Editing an antibody Fv against dihydrodipicolinate reductase

The target was dihydrodipicolinate reductase from Alphaproteobacteria: MNLRTALAASLIAATTLPLAGMAEAAPLGRAEVTKLFPGQFEAQVKGYRVNFTGSRGGSITGVAYGQQDTGRWFMKGSALCVSFDKWTKGEAKCGRISQQGGWYVAKGNDGDVLKFRRTDLAQN

The starting Fv, numbered sequentially along each chain, was: VH: QITLKESGPTLVKPTQTLTLTCTFSGFSLSTDDVIASWIRQPPGKALEWLASILFEDIKPNNPSLKSRLTVTKDTSKNQVVLTMTNMDPVDTATYYCARLTGSSLTPLSLDIWGQGTLVTVSS VL: DIQMTQSPSSLSTSVGDRVTITCRASQDIEDNLAWYQQKPGKAPKLLIYAADKLQSGVASRFSGSGSGTDFTFTISSLQPEDVATYFCQQSYSVPFTFGQGTKLEIK

Modelled complex:
Amino acid sequence: MNLRTALAASLIAATTLPLAGMAEAAPLGRAEVTKLFPGQFEAQVKGYRVNFTGSRGGSITGVAYGQQDTGRWFMKGSALCVSFDKWTKGEAKCGRISQQGGWYVAKGNDGDVLKFRRTDLAQN
Amino acid sequence: QITLKESGPTLVKPTQTLTLTCTFSGFSLSTDDVIASWIRQPPGKALEWLASILFEDIKPNNPSLKSRLTVTKDTSKNQVVLTMTNMDPVDTATYYCARLTGSSLTPLSLDIWGQGTLVTVSS
Amino acid sequence: DIQMTQSPSSLSTSVGDRVTITCRASQDIEDNLAWYQQKPGKAPKLLIYAADKLQSGVASRFSGSGSGTDFTFTISSLQPEDVATYFCQQSYSVPFTFGQGTKLEIK
């Protein structure tokens, strides 16, 4: 496949590949991520479904499989950081946020990936 | 190669407490990577999920068994332990431990199972 | 609790035939579904996870499809070694319930 054919294949695949790639290519800025709070969310992390609520002031409450925990969220530059008292033993896990379809996607430095979506439509 | 093996008594009397141990082998793990479930199967019947240890000590139990179940993890021995109180003949089943796995992109599933141990509850 | 109903409960067919087993959830479970094969006297073996993803080392004649409440498991060309009971399981919410099973036999 020569360079012109590869570019044409990329343009044809653009209806499938570049839209998905473009949707995930630009991480959200600090202001955009901060505006998500307050909010209620469903996250998927390591296969778990976790519901969490974050306040404007940086508190967070999580529920997973009938278990509860509390913690904090905060910004580190444009990265969202979250810690839970039990679930992370107070250790903050941080990631840059992008959007893919109906999900926000957080990527950490060690390749940890989590996705979350807003569930509190009635609060806006 | 990762393997799981159940061990414990094969015969218990009604009202006794059952303790089963699941031993993980063939791995280099941290305690944070050990995710396990207990499942049982009465002879000729469907599988029934009993309990799991998930990430960060989230330990859901099957609500139909109320507080009869306790699951603990012993990281120094690479073991997960199931305790089930007040055994009854209806609890006669093969008991399995299994590794529960998933990622941010894929749901949980049971990808490696132990061989199972038949526990008979009888006078 | 989410009930998982499999159909049929048993099935007898010929080597080389296409086999279809369905699983219905009593509520939307998205793609939180797995399929297991259990041969007599053996532990279950994971075949399909996330509704449609083939587990590593599993033959390509096995496949899954569906999302939400209705799921299908397919063997494209039945082999003698596929005689087993097949179970679906949801992992959407606790309790992580299994279907009642489908016993597959060869005529």

All structures and binding effects here were computed, and only experiments could confirm them.

1. The first candidate combined heavy-chain p.Phe55Trp and p.Ser103Asn. Phe55, in CDR-H2, lay against target Lys46 and Tyr48, its backbone hydrogen-bonding to the tyrosine, while Ser103, in CDR-H3, bonded backbone to backbone with target Gly47. Predicted binding was weaker, so the starting design remained the running best. No reliable pose emerged, and either larger side chain could have been responsible.

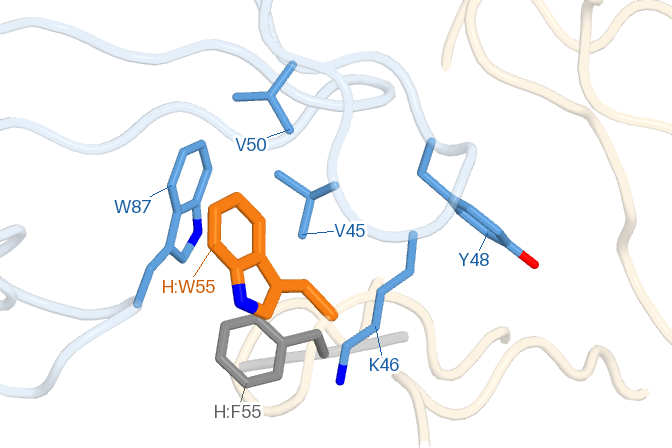
Heavy-chain p.Phe55Trp is shown near target Lys46, Tyr48 and Trp87, with the old side chain gray, the new one orange and target residues blue. Throughout, dashed lines are the polar contacts of just the one model drawn; the discussion ignores those that don't recur across predictions.

2. Heavy-chain p.Leu54Trp replaced a CDR-H2 leucine that rested against target Tyr48 and Tyr65. The edit was predicted to be harmful and was dropped. The complex could not be modelled with confidence, but an indole may have been too bulky to fit against those tyrosines.

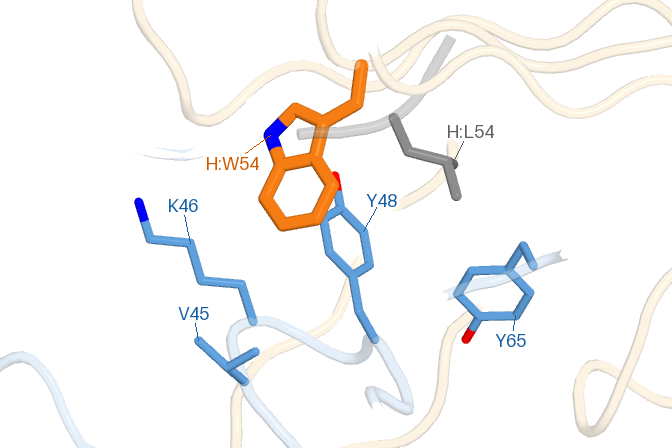
Heavy-chain p.Leu54Trp is overlaid on the earlier pose, beside target Tyr48 and Tyr65.

3. In CDR-H3, heavy-chain p.Pro107Glu changed a proline that only grazed target Gly47. Predicted binding was far weaker than for the running best, and the candidate had no dependable pose. So faint a contact hardly explained the loss; perhaps proline held the loop in shape, or the charge was poorly accommodated.

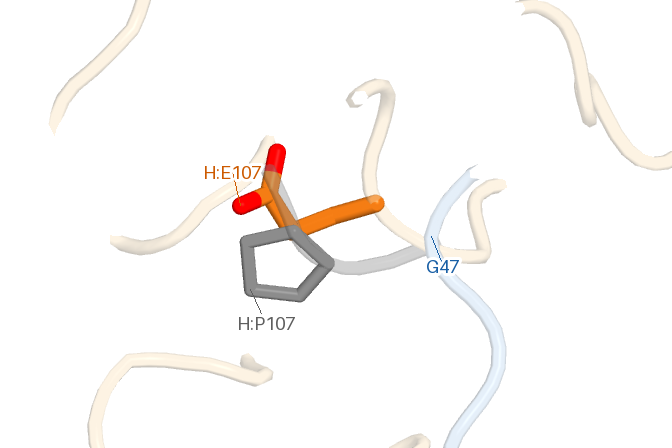
Heavy-chain p.Pro107Glu appears with target Gly47.

4. Heavy-chain p.Asp57Glu lengthened an acidic CDR-H2 residue in marginal contact with target Lys89. It was predicted to be harmless, but offered no gain and was not kept. Glutamate found no lasting partner, suggesting that the original contact mattered little in this pose.

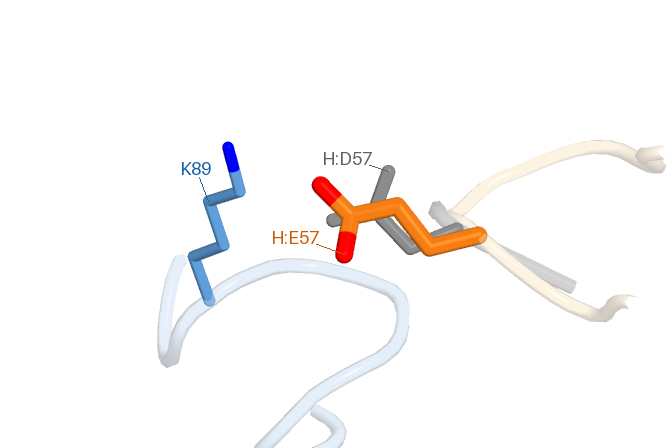
Heavy-chain p.Asp57Glu appears with target Lys89.

5. The next candidate, heavy-chain p.Ser103Leu, returned to the serine whose backbone bonded to target Gly47. Predicted binding weakened, and serine stayed. No trustworthy pose was available. Although that bond needed no particular side chain, a larger one may have hindered the backbones' close approach.

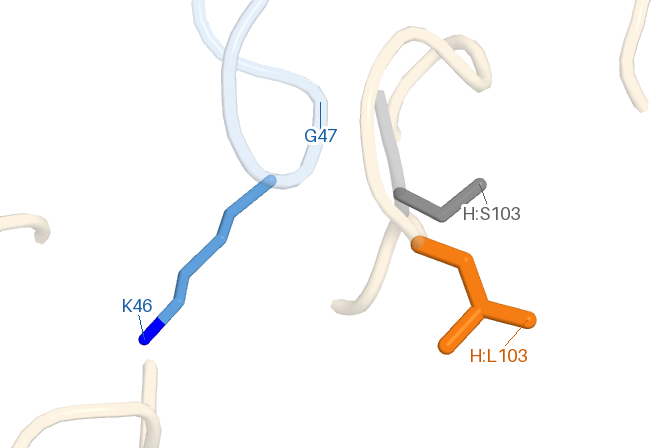
Heavy-chain p.Ser103Leu is overlaid on the earlier pose, near target Lys46 and Gly47.

6. Next door, heavy-chain p.Ser104Val replaced a serine that hydrogen-bonded to the backbone of target Val113, in a strand. The edit was predicted to be very harmful and was discarded. With the pose uncertain, both the lost hydroxyl and valine's branched bulk were possible causes at this stage.

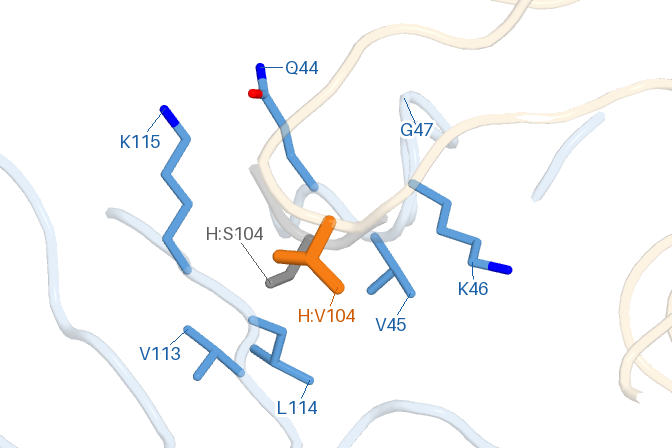
Heavy-chain p.Ser104Val is drawn with target Lys46, Val113 and Leu114.

7. Heavy-chain p.Glu56Met and p.Pro60Met came together in CDR-H2. Glu56 leaned on target Trp87 and formed a salt bridge with target Lys89, while Pro60 brushed target Tyr65. The pair gave weaker predicted binding and was set aside. No convincing pose was found; losing the charge, the proline's rigidity or both might have mattered.

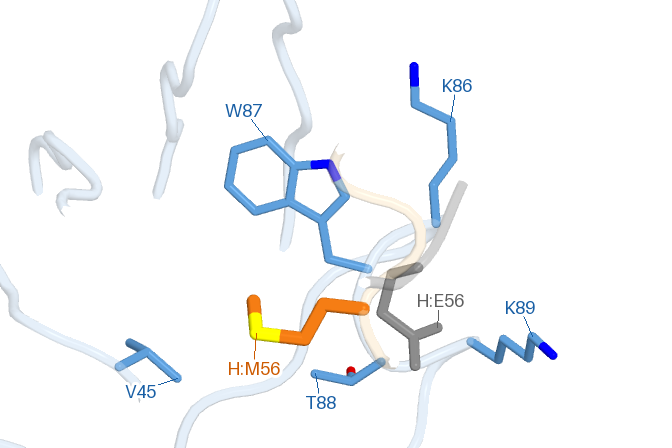
Heavy-chain p.Glu56Met is drawn with target Lys86, Trp87 and Lys89.

8. Heavy-chain p.Leu108Tyr altered the CDR-H3 leucine seated against target Gly47 and Tyr48. Predicted binding was much weaker, leaving the running best unchanged. The Fv could not be placed reliably, possibly because a long, rigid ring had no room so close to the target's backbone.

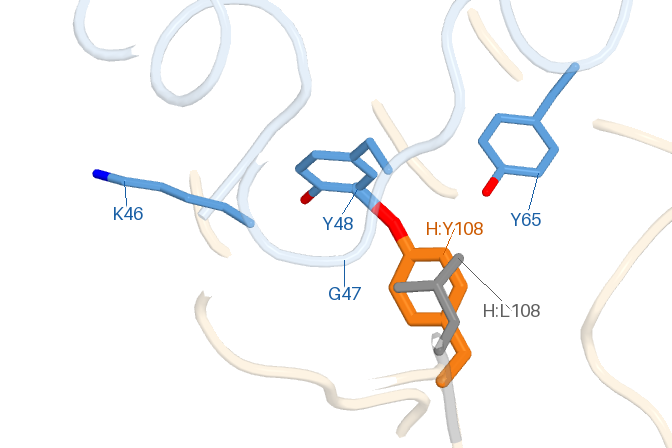
Heavy-chain p.Leu108Tyr is shown beside target Gly47, Tyr48 and Tyr65.

9. Light-chain p.Asn32Ser shortened a CDR-L1 residue that just reached target Arg49. This was predicted to be harmless, without benefit, and was not adopted. Serine still skimmed that arginine, which gained a salt bridge to light-chain Glu30 and lost its hydrogen bond to the backbone of light-chain Tyr92. Those changes may have cancelled out.

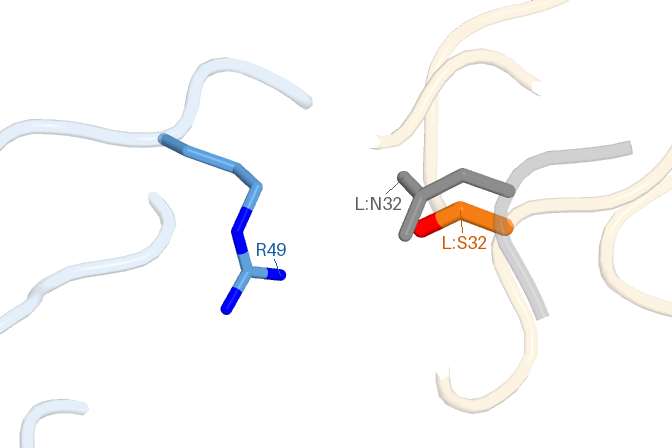
Light-chain p.Asn32Ser appears with target Arg49.

10. Heavy-chain p.Leu105Phe changed a CDR-H3 leucine with no consistent target contact. Predicted binding was stronger, and this candidate became the running best. The phenylalanine settled against target Val113 and Lys115. Its broad ring probably reached nonpolar surface that leucine had missed on this strand, including the hydrocarbon stem of the lysine.

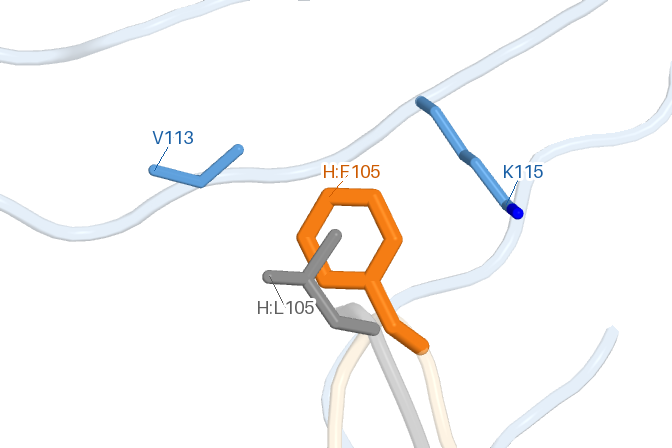
Heavy-chain p.Leu105Phe is shown with target Val113 and Lys115.

11. On that background, heavy-chain p.Leu108Asn was paired with light-chain p.Ser93Asp. The leucine lay against target Gly47 and Tyr48; the serine, in CDR-L3, had no stable partner. Predicted binding was about the same, and neither edit was retained. Asn108 kept the leucine's contacts and hydrogen-bonded to the backbone of target Gly47, while Asp93 grazed target Tyr65. Heavy-chain Ile58 lost contact with target Gln67, so gains and losses may have balanced.

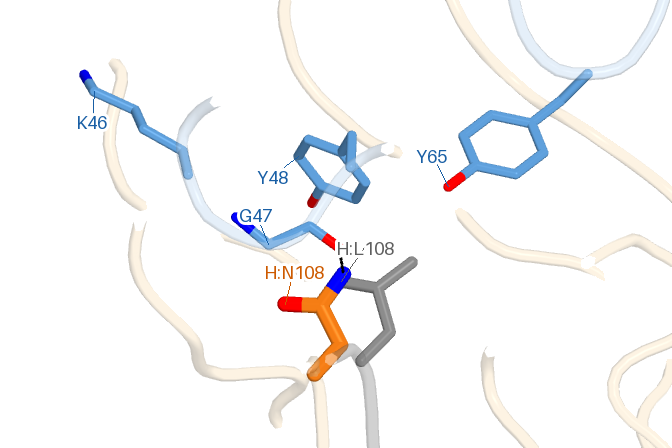
Heavy-chain p.Leu108Asn is drawn with target Gly47, Tyr48 and Tyr65.

12. Another candidate joined heavy-chain p.Asp32Trp to heavy-chain p.Leu108Asn. Asp32, in CDR-H1, made no persistent contact, whereas Leu108 met target Gly47 and Tyr48. The combination was predicted to be harmful and was dropped. Trp32 reached target Lys93, and Asn108 again bonded to target Gly47 but no longer rested on target Tyr48. That lost packing may have contributed, though neither edit was tested alone.

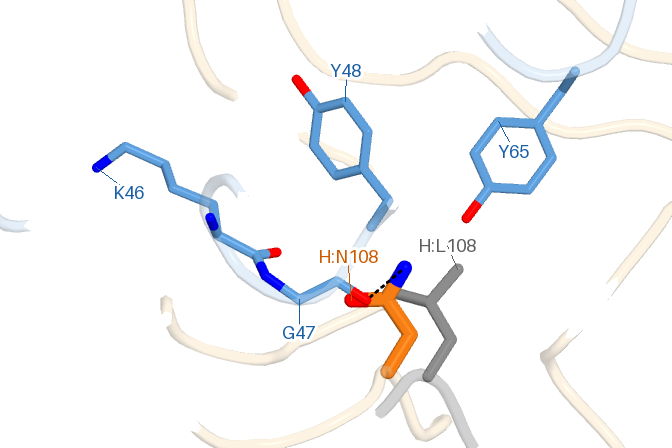
Heavy-chain p.Leu108Asn is shown in this candidate with target Lys46, Gly47 and Tyr48.

13. Heavy-chain p.Ser104Ala came with light-chain p.Ser93Asp. In the running best, Ser104 hydrogen-bonded to the backbones of target Lys46 and Val113, and Ser93 had no regular contact. Together the edits were predicted to be helpful, and both entered the running best. Ala104 nestled against target Val113 and Leu114, and Asp93 lightly touched target Arg49 and Tyr65. Heavy-chain Ile58 gained contact with target Ala64, while light-chain Tyr92 lost a hydrogen bond to target Arg49. Credit could not be divided, but the hydroxyl at heavy-chain 104 appeared dispensable here, making size the likelier explanation for valine's earlier result.

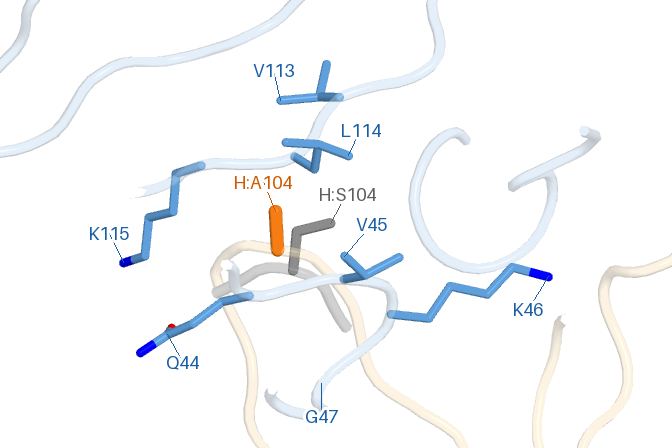
Heavy-chain p.Ser104Ala appears with target Lys46, Val113 and Leu114.

14. Heavy-chain p.Gly102Glu added a side chain to CDR-H3 where glycine skirted target Lys46 and Gly47. Predicted binding became far weaker, so glycine stayed. The Fv shifted, leaving glutamate only in faint contact with target Met1. Heavy-chain Phe105 gained target Leu114, but heavy-chain Phe55, Ile58 and Ala104 lost their packing against target Lys46, Ala64 and Val113, respectively. The loop probably depended on glycine's small size or backbone freedom.

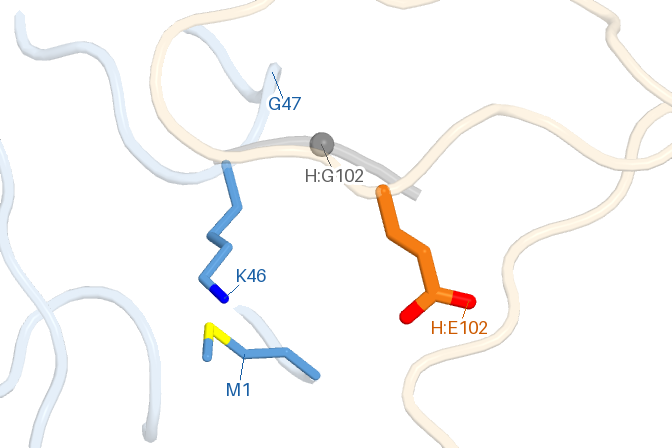
Heavy-chain p.Gly102Glu is drawn with target Met1, Lys46 and Gly47.

15. Heavy-chain p.Pro60His replaced the CDR-H2 proline, which by now sat against target Tyr65. It was predicted to be strongly harmful and was not carried forward. There was no credible pose to inspect. Proline may have supplied both loop rigidity and a compact surface for the tyrosine, consistent with the earlier candidate that carried methionine here.

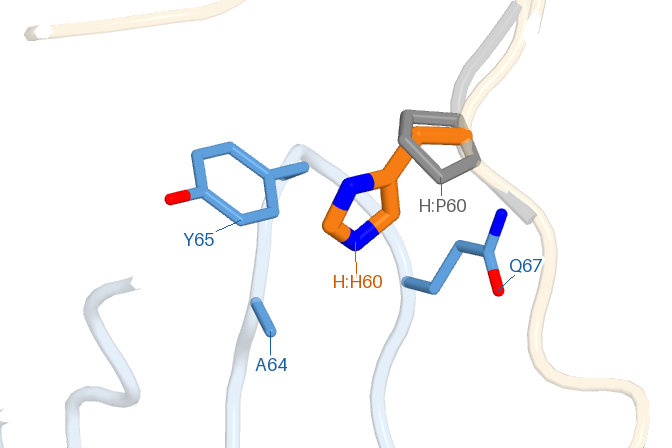
Heavy-chain p.Pro60His is overlaid on the earlier pose, with target Ala64, Tyr65 and Gln67.

16. Heavy-chain p.Phe55Leu removed a ring that contacted target Asn2, Leu3, Lys46 and Tyr48, at a position whose backbone also bonded to that tyrosine. Stronger predicted binding made this candidate the running best. The pose shifted: Leu55 lay against target Trp87, and heavy-chain Asp57 gained contact with target Lys86. The smaller hydrophobic side chain may have let CDR-H2 settle toward that target loop, although the contacts alone did not explain the gain.

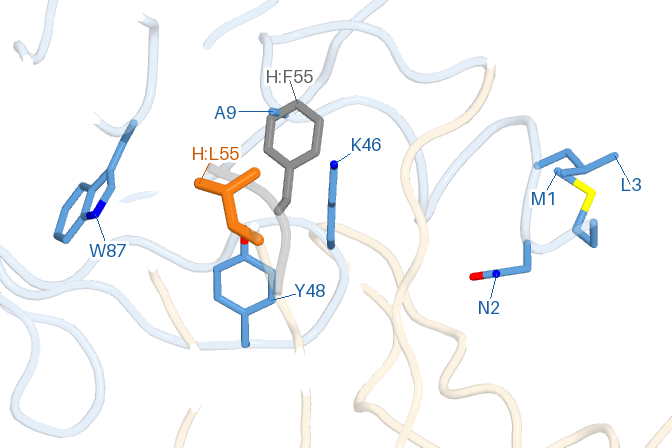
Heavy-chain p.Phe55Leu is shown with target Asn2, Leu3, Lys46, Tyr48 and Trp87.

17. Heavy-chain p.Thr101Glu placed a charge at a CDR-H3 position without any sustained target contact. The edit was predicted to be harmless but no improvement, and the running best stood. Glutamate also found no steady partner, which probably explained the indifference.

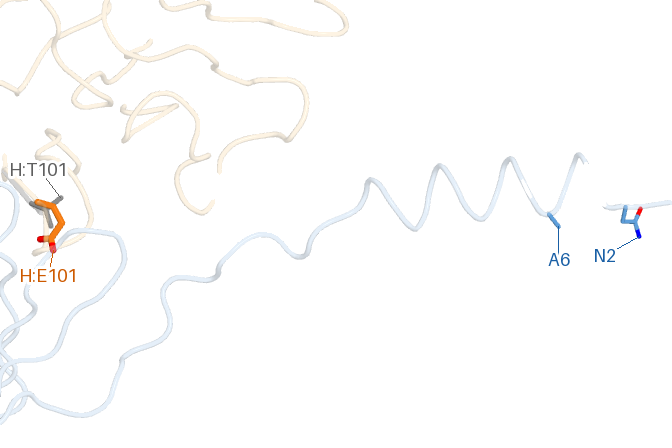
Heavy-chain p.Thr101Glu appears with target Asn2 and Ala6.

The best design overall was candidate 16, carrying heavy-chain p.Phe55Leu, p.Ser104Ala and p.Leu105Phe with light-chain p.Ser93Asp. Its predicted binding was far stronger than that of the starting design, and its interface was modelled with moderate confidence.

Its sequence was: VH: QITLKESGPTLVKPTQTLTLTCTFSGFSLSTDDVIASWIRQPPGKALEWLASILLEDIKPNNPSLKSRLTVTKDTSKNQVVLTMTNMDPVDTATYYCARLTGSAFTPLSLDIWGQGTLVTVSS VL: DIQMTQSPSSLSTSVGDRVTITCRASQDIEDNLAWYQQKPGKAPKLLIYAADKLQSGVASRFSGSGSGTDFTFTISSLQPEDVATYFCQQSYDVPFTFGQGTKLEIK

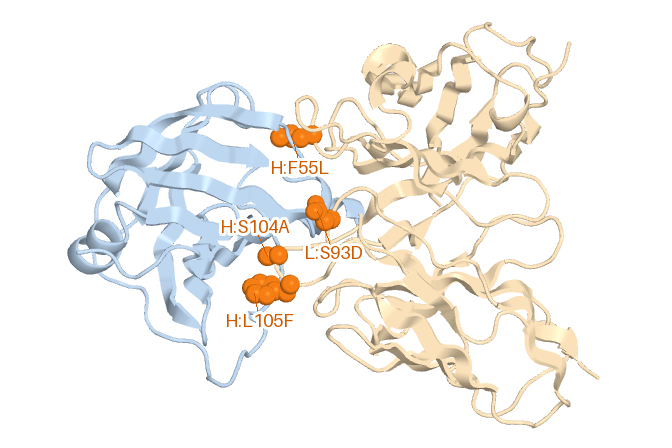
The whole final complex is shown with the target pale blue, the binder pale orange and side chains that differ from the start as orange spheres.

For this target, the predictions favored a heavy-chain CDR-H3 with small residues followed by an aromatic one. Gly102 preceded Ser103, whose backbone bonded to target Gly47, and Ala104 fitted against target Val113 and Leu114. Phe105 then covered target Leu17, Val105, Val113 and Lys115. Elsewhere in the heavy chain, they favored moderately sized hydrophobic residues against the target's aromatic rings: Ile35, Leu54 and Leu108 on target Tyr48, Leu54 and Pro60 on target Tyr65, and Leu55 and Ile58 on target Trp87.

Acidic residues supplied salt bridges, heavy-chain Asp57 to target Lys89 and light-chain Glu30 to target Arg117. Light-chain Tyr92 met target Arg49, and light-chain Val94 and Phe96 met target Tyr65, though none of these light-chain positions was varied. The predictions argued against enlarging heavy-chain positions 102 to 104, placing tryptophan at heavy-chain 54 or tyrosine at heavy-chain 108, and giving up heavy-chain Pro60 or Pro107.